# Designing a minibinder for a helix-turn-helix transcriptional regulator

Our target was a helix-turn-helix transcriptional regulator from the Terrabacteria group.

Target sequence: MIIQMTDQIRDSIRNLRKSKGVRGDDLSKAVNKSPSYISRIENGKTVTIEDSTLFSVFQNLLGQDEESVQEYMDMFINQVPVFDDFSNRVSSLSNIKQTILNDFIDCLANPENSDQFTKSVVDAISLSSQAESPSTVDMFTATLAQMMRTWKQRRKVEEEIYSDMLKSLR

Starting binder: SRDLPPGARAIVEENIAVNEGLRAAYEEAIRELQRAGPTRSNQIDIRLLRSFLRIVDHDQRIWRAFLA

Co-folded model of the target and the binder:
């Protein structure tokens, strides 16, 4: 599969390589490319990349099992570019979808929800169109339903704890 | 253990039970796909189910923290 190079992918490669002390030409050799290959990626000259080559680059930099490397790579390659006209995109949604989006923004704004949790939600949405099993699609729907319910239920718990605390002060 | 108001405790325990059920279903679905073999389609479904497990496990940690 051919992947479009993004600044996010380029920055990830550069930052990981520098943090690990790996030379660009050494990494290029490790993935069976010319010595300048990684430099061309990092300087924005490479427009596309094979998924197998990108996987090999992250595998060499992370030194983790294949599943962990694939999860890391998926953080970048399944993302939709952010458009400048965000408000027009939101206003074009139905009222029901705007309500759901507001509830989702409340989830993202909660500091208890880590970037890793947020990525897991985005991965689930991004991969759901590729699911071939009807039961996997049903489980996606159940997961989304639980996520939306849990936010409302946490607020109820917090309200009851606060109300109980006020009673104890009397 | 923490003393929760009865209404709050009921909500916490209900959500823990829901998450335990979801986790068990997703783990069984992964085992079924692993037994079916390492096709590309099955690997995509397994990755998706593992993302669901991370979501459920994150939520479960928060709910269980109310009882700690």
């Amino acid at each position: 599969m051919i992947i479009q190079m993004t600044d996010q992918i380029r920055d990830s490669i550069r930052n990981l390589r520098k943090s690990k002390g790996v030379r660009g030409d050494d990494l290029s050799k490790a993935v069976n490319k010319s010595p300048s290959y990684i430099s061309r990626i990092e300087n924005g000259k490479t427009v596309t990349i094979e998924d197998s080559t990108l996987f090999s680059v992250f595998q060499n930099l992370l030194g983790q099992d294949e599943e962990s490397v694939q999860e890391y790579m998926d953080m970048f390659i399944n993302q939709v570019p952010v458009f400048d006209d965000f408000s027009n995109r939101v206003s074009s949604l139905s009222n029901i979808k705007q309500t759901i989006l507001n509830d989702f923004i409340d989830c993202l704004a909660n500091p208890e929800n880590s970037d890793q949790f947020t990525k897991s939600v985005v991965d689930a949405i991004s991969l759901s169109s590729q699911a071939e099993s009807p039961s996997t699609v049903d489980m996606f729907t159940a997961t989304l339903a639980q996520m939306m319910r849990t936010w409302k239920q946490r607020r109820k718990v917090e309200e009851e704890i606060y109300s109980d605390m006020l009673k104890s002060l009397r | 253990s923490r003393d929760l108001p009865p209404g709050a405790r009921a909500i916490v325990e209900e959500n823990i039970a829901v998450n335990e059920g979801l986790r068990a279903a997703y783990e069984e679905a992964i085992r079924e796909l692993q037994r079916a073999g390492p096709t590309r389609s099955n690997q995509i479904d397994i990755r998706l189910l593992r993302s669901f497990l991370r979501i459920v496990d994150h939520d479960q940690r928060i709910w269980r923290a109310f009882l700690a």

Every structure and outcome here was computed, and no affinity was measured.

## 1. G7→D

In the presence of G7→D, predicted binding appeared unaffected relative to the parent, our best design so far. Glycine, in the binder's first helix, had grazed target E160. Aspartate put a like charge nearby, and binder A8 lost its backbone hydrogen bond to E160, apparently at little cost. We kept the parent.

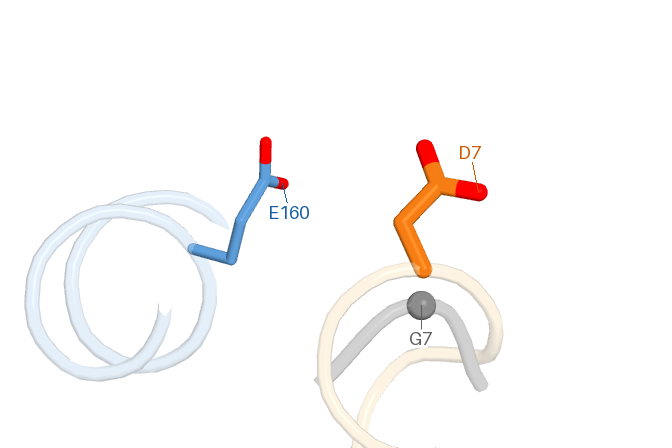
G7→D beside target E160, with the old side chain gray, the new one orange and the target blue. In every panel, a dashed line is a polar contact in that particular model; a bond that most other predictions lack is treated as absent in the text.

## 2. D59→H

D59→H was likely neutral for predicted binding and was not kept. Aspartate, in the second helix, had hydrogen-bonded to target Q146 and T150 and formed a salt bridge with R154. Histidine instead rested against target F117, M147 and T150, so packing may have compensated for the lost polar bonds.

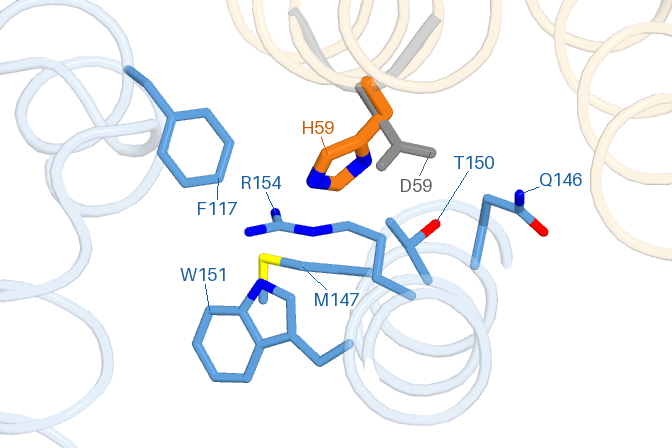
D59→H among target F117, Q146, M147, T150 and R154.

## 3. R50→N

Once R50→N was introduced, the modelled binder became neither tighter nor weaker. Neither residue made a lasting target contact from this spot on the second helix, which probably explains the indifference. The parent stayed.

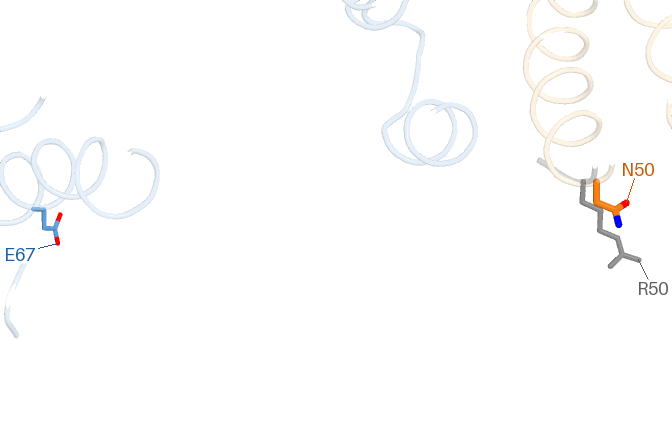
R50→N with target E67.

## 4. I11→F

When we made I11→F, predicted binding went down sharply, and we dropped the mutant. Isoleucine, on the first helix, had nestled against target Q153 and V157. The mutant could not be placed reliably, so we had no new contacts to read. A rigid aromatic ring may fit this spot poorly.

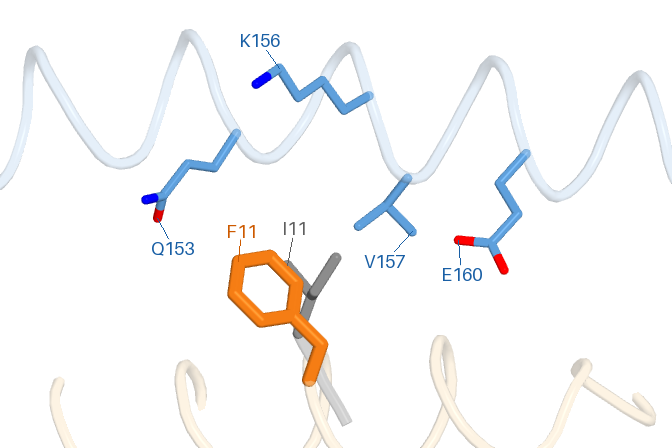
I11→F near target Q153, K156, V157 and E160.

## 5. P5→S, G7→R and N15→Q

With P5→S, G7→R and N15→Q together, predicted binding appeared diminished. In the parent, the binder's loop residue P5 had lain against target I161 and D164, G7 had brushed E160, and N15 had hydrogen-bonded to Q146. The mutant's placement was uncertain, and we could not blame any one substitution. None was kept.

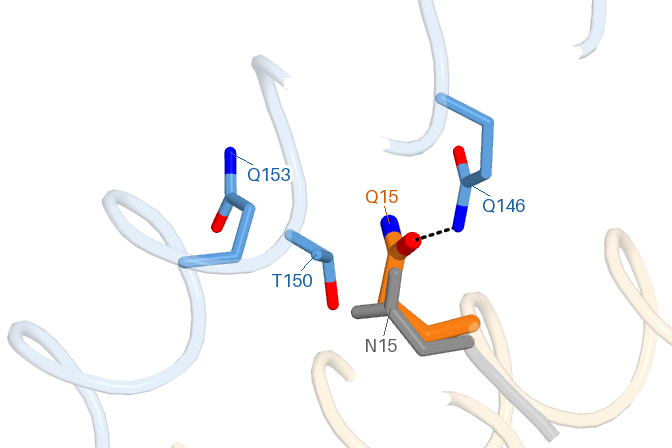
N15→Q near target Q146, T150 and Q153.

## 6. A25→D

A25→D was predicted to be neutral for binding. Both side chains only skimmed target M139 from the first helix. Elsewhere, binder E14 gained a salt bridge and N15 a hydrogen bond with target R149, without a net benefit. We stayed with alanine.

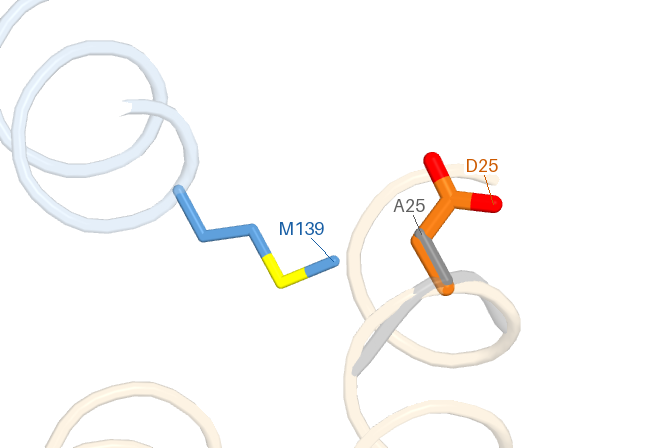
A25→D beside target M139.

## 7. H58→Q

With H58→Q in place, the binder was expected to hold about as tightly as before. Histidine, in the second helix, had hydrogen-bonded to target N113 and leaned on F117. Glutamine bonded to target S120 instead, while binder R54 lost its own bond there and I55 lost some packing. This looked like an even exchange, and histidine remained.

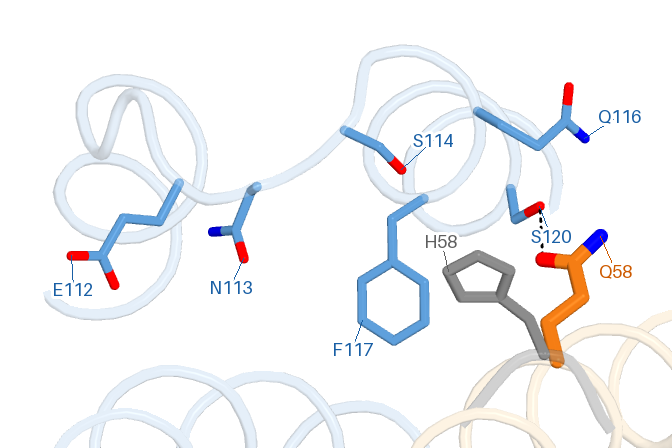
H58→Q near target N113, F117 and S120.

## 8. N19→E

When we made N19→E, computed binding stayed put. Glutamate preserved this first-helix position's hydrogen bond to target Q146 and added some packing. Binder D59 lost its bonds to target T150 and R154, another hint that they were dispensable. The parent was retained.

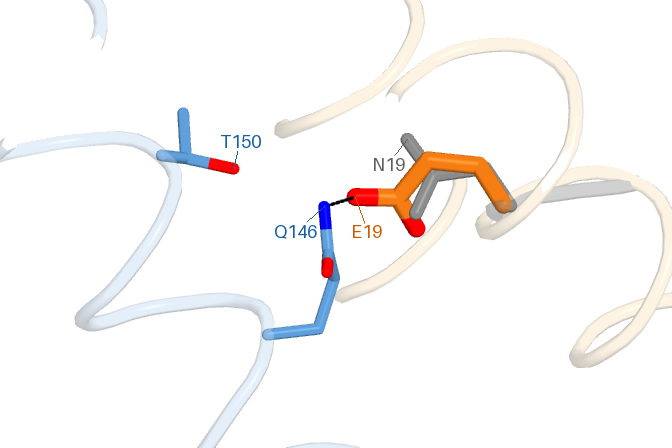
N19→E near target Q146 and T150.

## 9. Y26→Q

In the presence of Y26→Q, predicted binding appeared enhanced, and this mutant became the parent. Tyrosine, on the first helix, had lain against target M139 and hydrogen-bonded to its backbone and to T143. Glutamine kept the packing and the T143 bond.

Around it, binder L22 reached target A142, A25 replaced A29 against M139, and D45 bonded to the backbone of target S133. Perhaps the slimmer side chain let its neighbors settle more favorably.

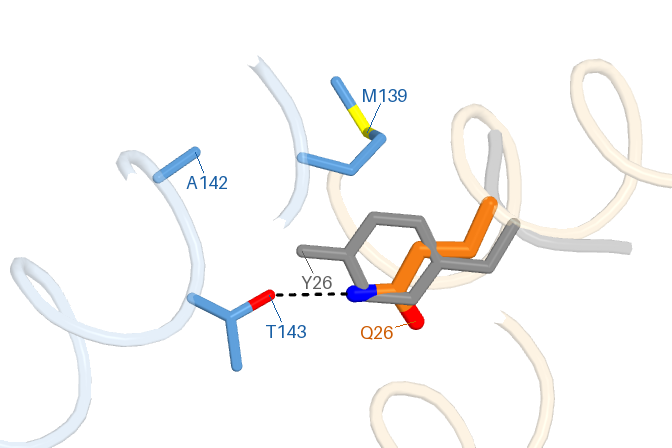
Y26→Q with target M139, A142 and T143.

## 10. F52→L

F52→L was likely beneficial for predicted binding, and we carried it forward. Phenylalanine, in the second helix, had contacted target A124, M139 and F140. Leucine kept the latter two and exchanged A124 for T143, while binder D45 and R47 gained contacts with target A131 and L127. A smaller hydrophobic side chain may have seated the helix better on this largely nonpolar patch.

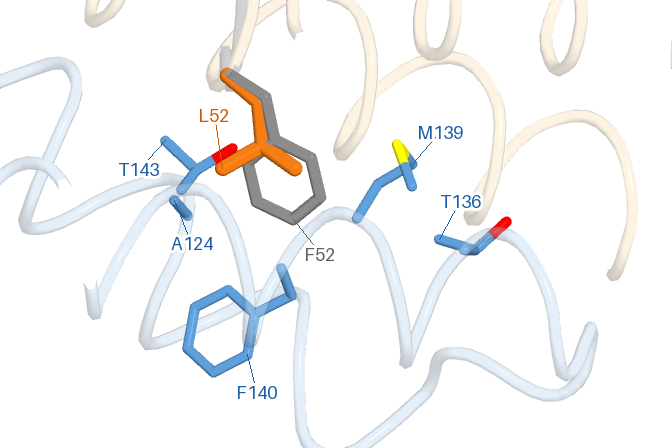
F52→L among target A124, T136, M139, F140 and T143.

## 11. S41→G

Once S41→G was introduced, the modelled binder became neither tighter nor weaker. Serine, early in the second helix, had hydrogen-bonded to target E132, which glycine hardly reached. That bond to a loop was presumably worth little. The parent was unchanged.

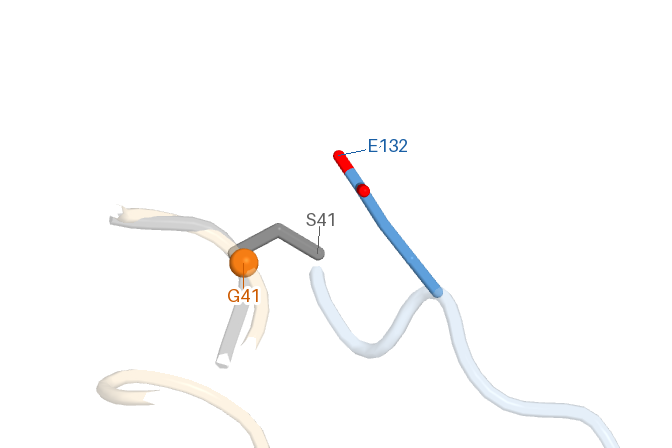
S41→G beside target E132.

## 12. I44→T

When we made I44→T, predicted binding held steady. Both branched side chains rested on target Q130 from the second helix, and binder D45 gained a hydrogen bond to target T136. This contact seemed not to need a fully nonpolar residue. We kept isoleucine.

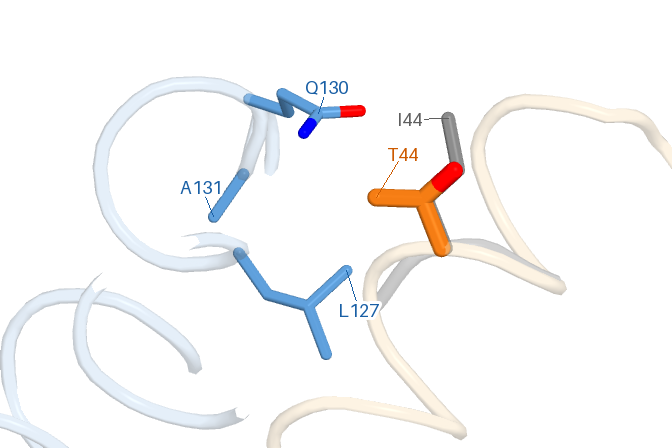
I44→T near target L127, Q130 and A131.

## 13. D3→N

With D3→N, computed binding appeared unaffected. Neither residue consistently met the target from the binder's opening loop, so removing the charge probably changed little. It was not carried forward.

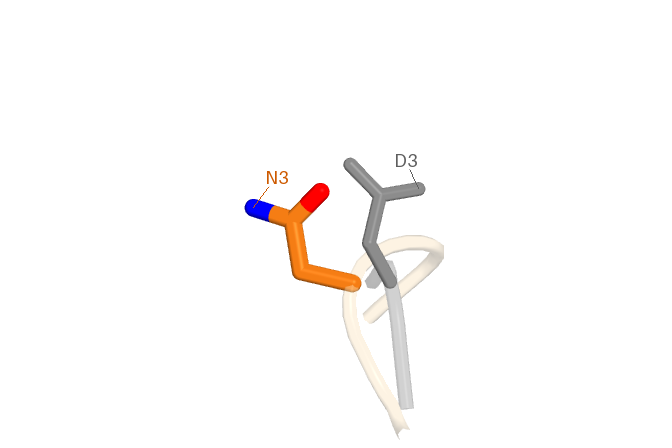
D3→N, with no target residue close enough to draw.

## 14. A24→R

A24→R was predicted to be neutral as well. Even the long arginine found no stable target partner from this first-helix position, which presumably lay outside the interface. Alanine stayed.

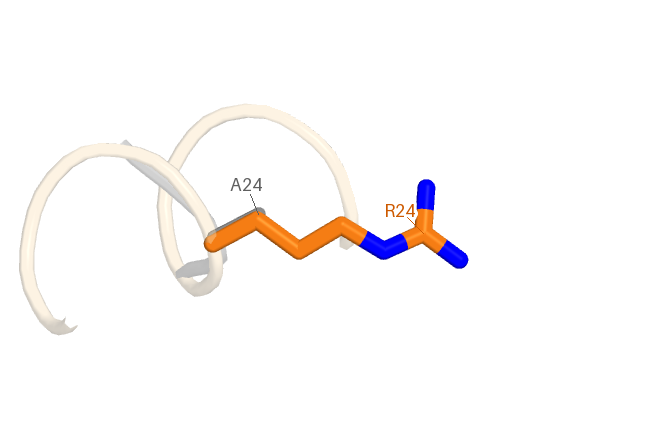
A24→R, with the old binder laid onto the new pose and no target residue close enough to draw.

## 15. I11→F, L48→I and L49→N

Once I11→F, L48→I and L49→N were introduced, the binder became weaker in the prediction, and we set it aside. Binder F11 kept target V157 but lost Q153 and K156. On the second helix, I48 gave up target A124, S128 and F140 while gaining A131. Binder N49 traded leucine's packing against target T136 and M139 for a hydrogen bond to T136.

I11→F had already hurt on its own, making it a suspect, but the thinner packing at position 48 could also have contributed.

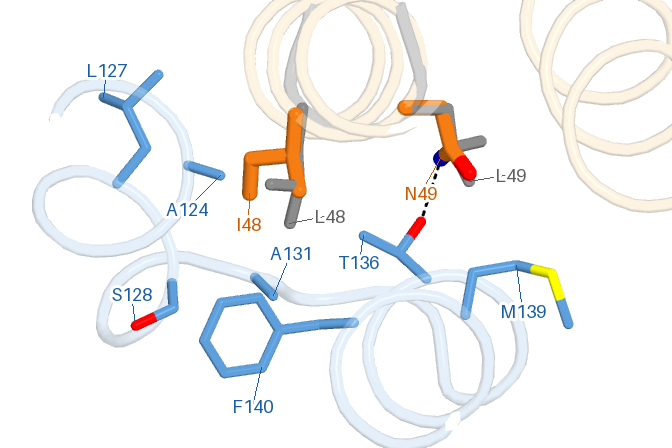
L48→I and L49→N near target A124, L127, T136, M139 and F140.

## 16. G7→S, S41→G and D59→L

When we made G7→S, S41→G and D59→L, predicted binding went up, and all three entered the parent. Binder S7 hydrogen-bonded to target E160, which glycine had only grazed, while G41 gave up the bond to target E132. Binder L59 exchanged aspartate's bonds to target T150 and R154 for nonpolar contact with Q146, M147 and T150.

Leucine plausibly suited the methionine and threonine there, and S41→G alone had been neutral. Still, neither D59→L nor G7→S was tested alone, so the gain belonged to the combination.

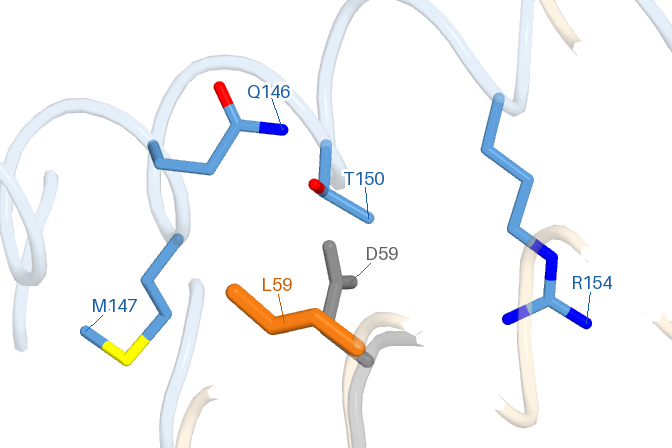
D59→L among target Q146, M147, T150 and R154.

## 17. S7→D

In the presence of S7→D, predicted binding appeared unaffected. The hydrogen bond to target E160 gave way to a like charge nearby, echoing the tolerated G7→D. That suggested the serine's bond contributed little, though we kept it.

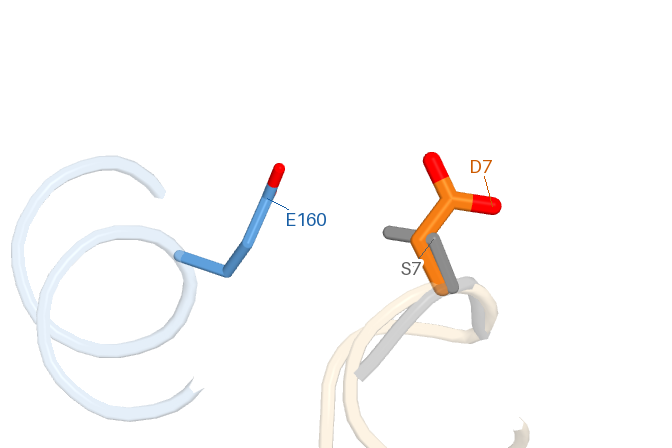
S7→D beside target E160.

## 18. L4→E, L48→M and L49→W

Together, L4→E, L48→M and L49→W were likely detrimental to predicted binding, and none was kept. Binder E4 lost leucine's contact with target I161, and neighboring P5 came away from I161 and D164. Binder M48 lost target A124 and F140 while gaining A131, and W49 kept leucine's partners, target T136 and M139. The detached loop, the altered packing at 48 or tryptophan's bulk could each have mattered.

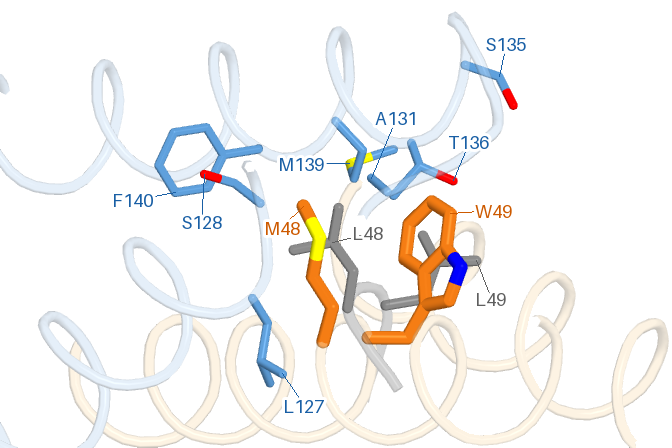
L48→M and L49→W near target L127, S128, T136, M139 and F140.

## 19. L49→N

Once L49→N was introduced alone, the modelled binder became neither tighter nor weaker. Asparagine only brushed target T136 and M139, where leucine had packed, while binder Q26 replaced A29 against M139. This tolerance suggested that the loss in mutant 15 came mainly from its other substitutions. The parent stood.

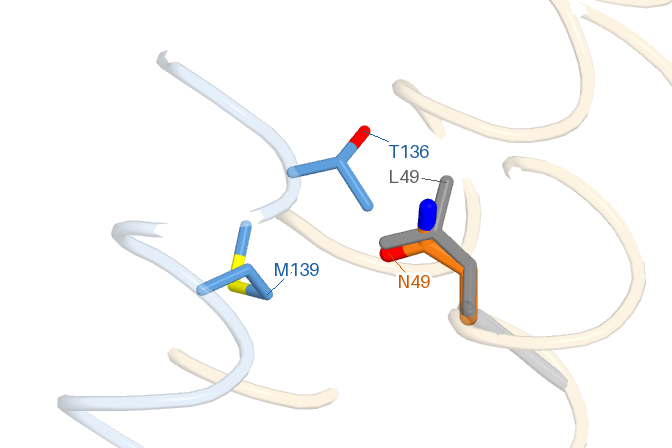
L49→N beside target T136 and M139.

## What the predictions favored

The best design was mutant 16, carrying G7→S, Y26→Q, S41→G, F52→L and D59→L. Its interface was modelled with confidence, and its predicted binding was far better than the starting binder's.

Final binder: SRDLPPSARAIVEENIAVNEGLRAAQEEAIRELQRAGPTRGNQIDIRLLRSLLRIVDHLQRIWRAFLA

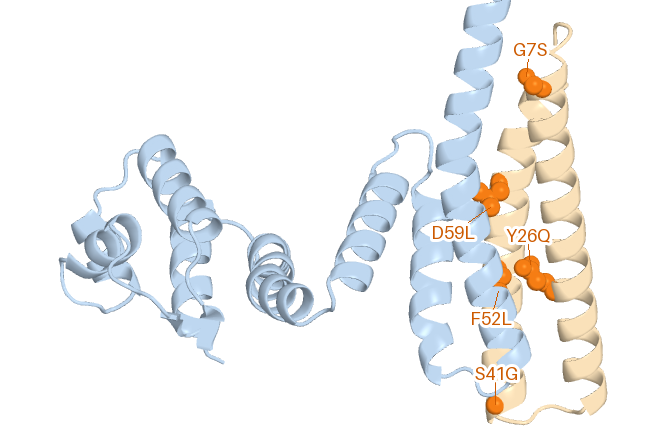
The final complex, with the target pale blue, the binder pale orange and the side chains that differ from the start as orange spheres.

So what did this target want? The predictions favored a hydrophobic stripe along the binder's second helix. Binder L48, L52 and I55 covered the target surface around F117, A124, L127, M139 and F140, with leucine preferred to phenylalanine at 52. Binder L59 met target M147 and T150, and needed no salt bridge. Binder W63 and F66, never varied, continued the stripe toward target V157 and I161.

On the first helix, the models favored isoleucine over phenylalanine at 11, against target V157, and glutamine over tyrosine at 26, bonded to target T143. Binder N15 and N19 offered polar partners to target Q146. Positions 3, 7, 24, 25, 41, 44, 49, 50 and 58 each tolerated a substitution, and gaining or losing a polar bond often changed little.

The clearest thing to avoid was phenylalanine at 11. Replacing binder L48, or the loop residues L4 and P5 that covered target I161, also accompanied weaker predicted binding, though only in combinations, so the case for preserving them remained tentative.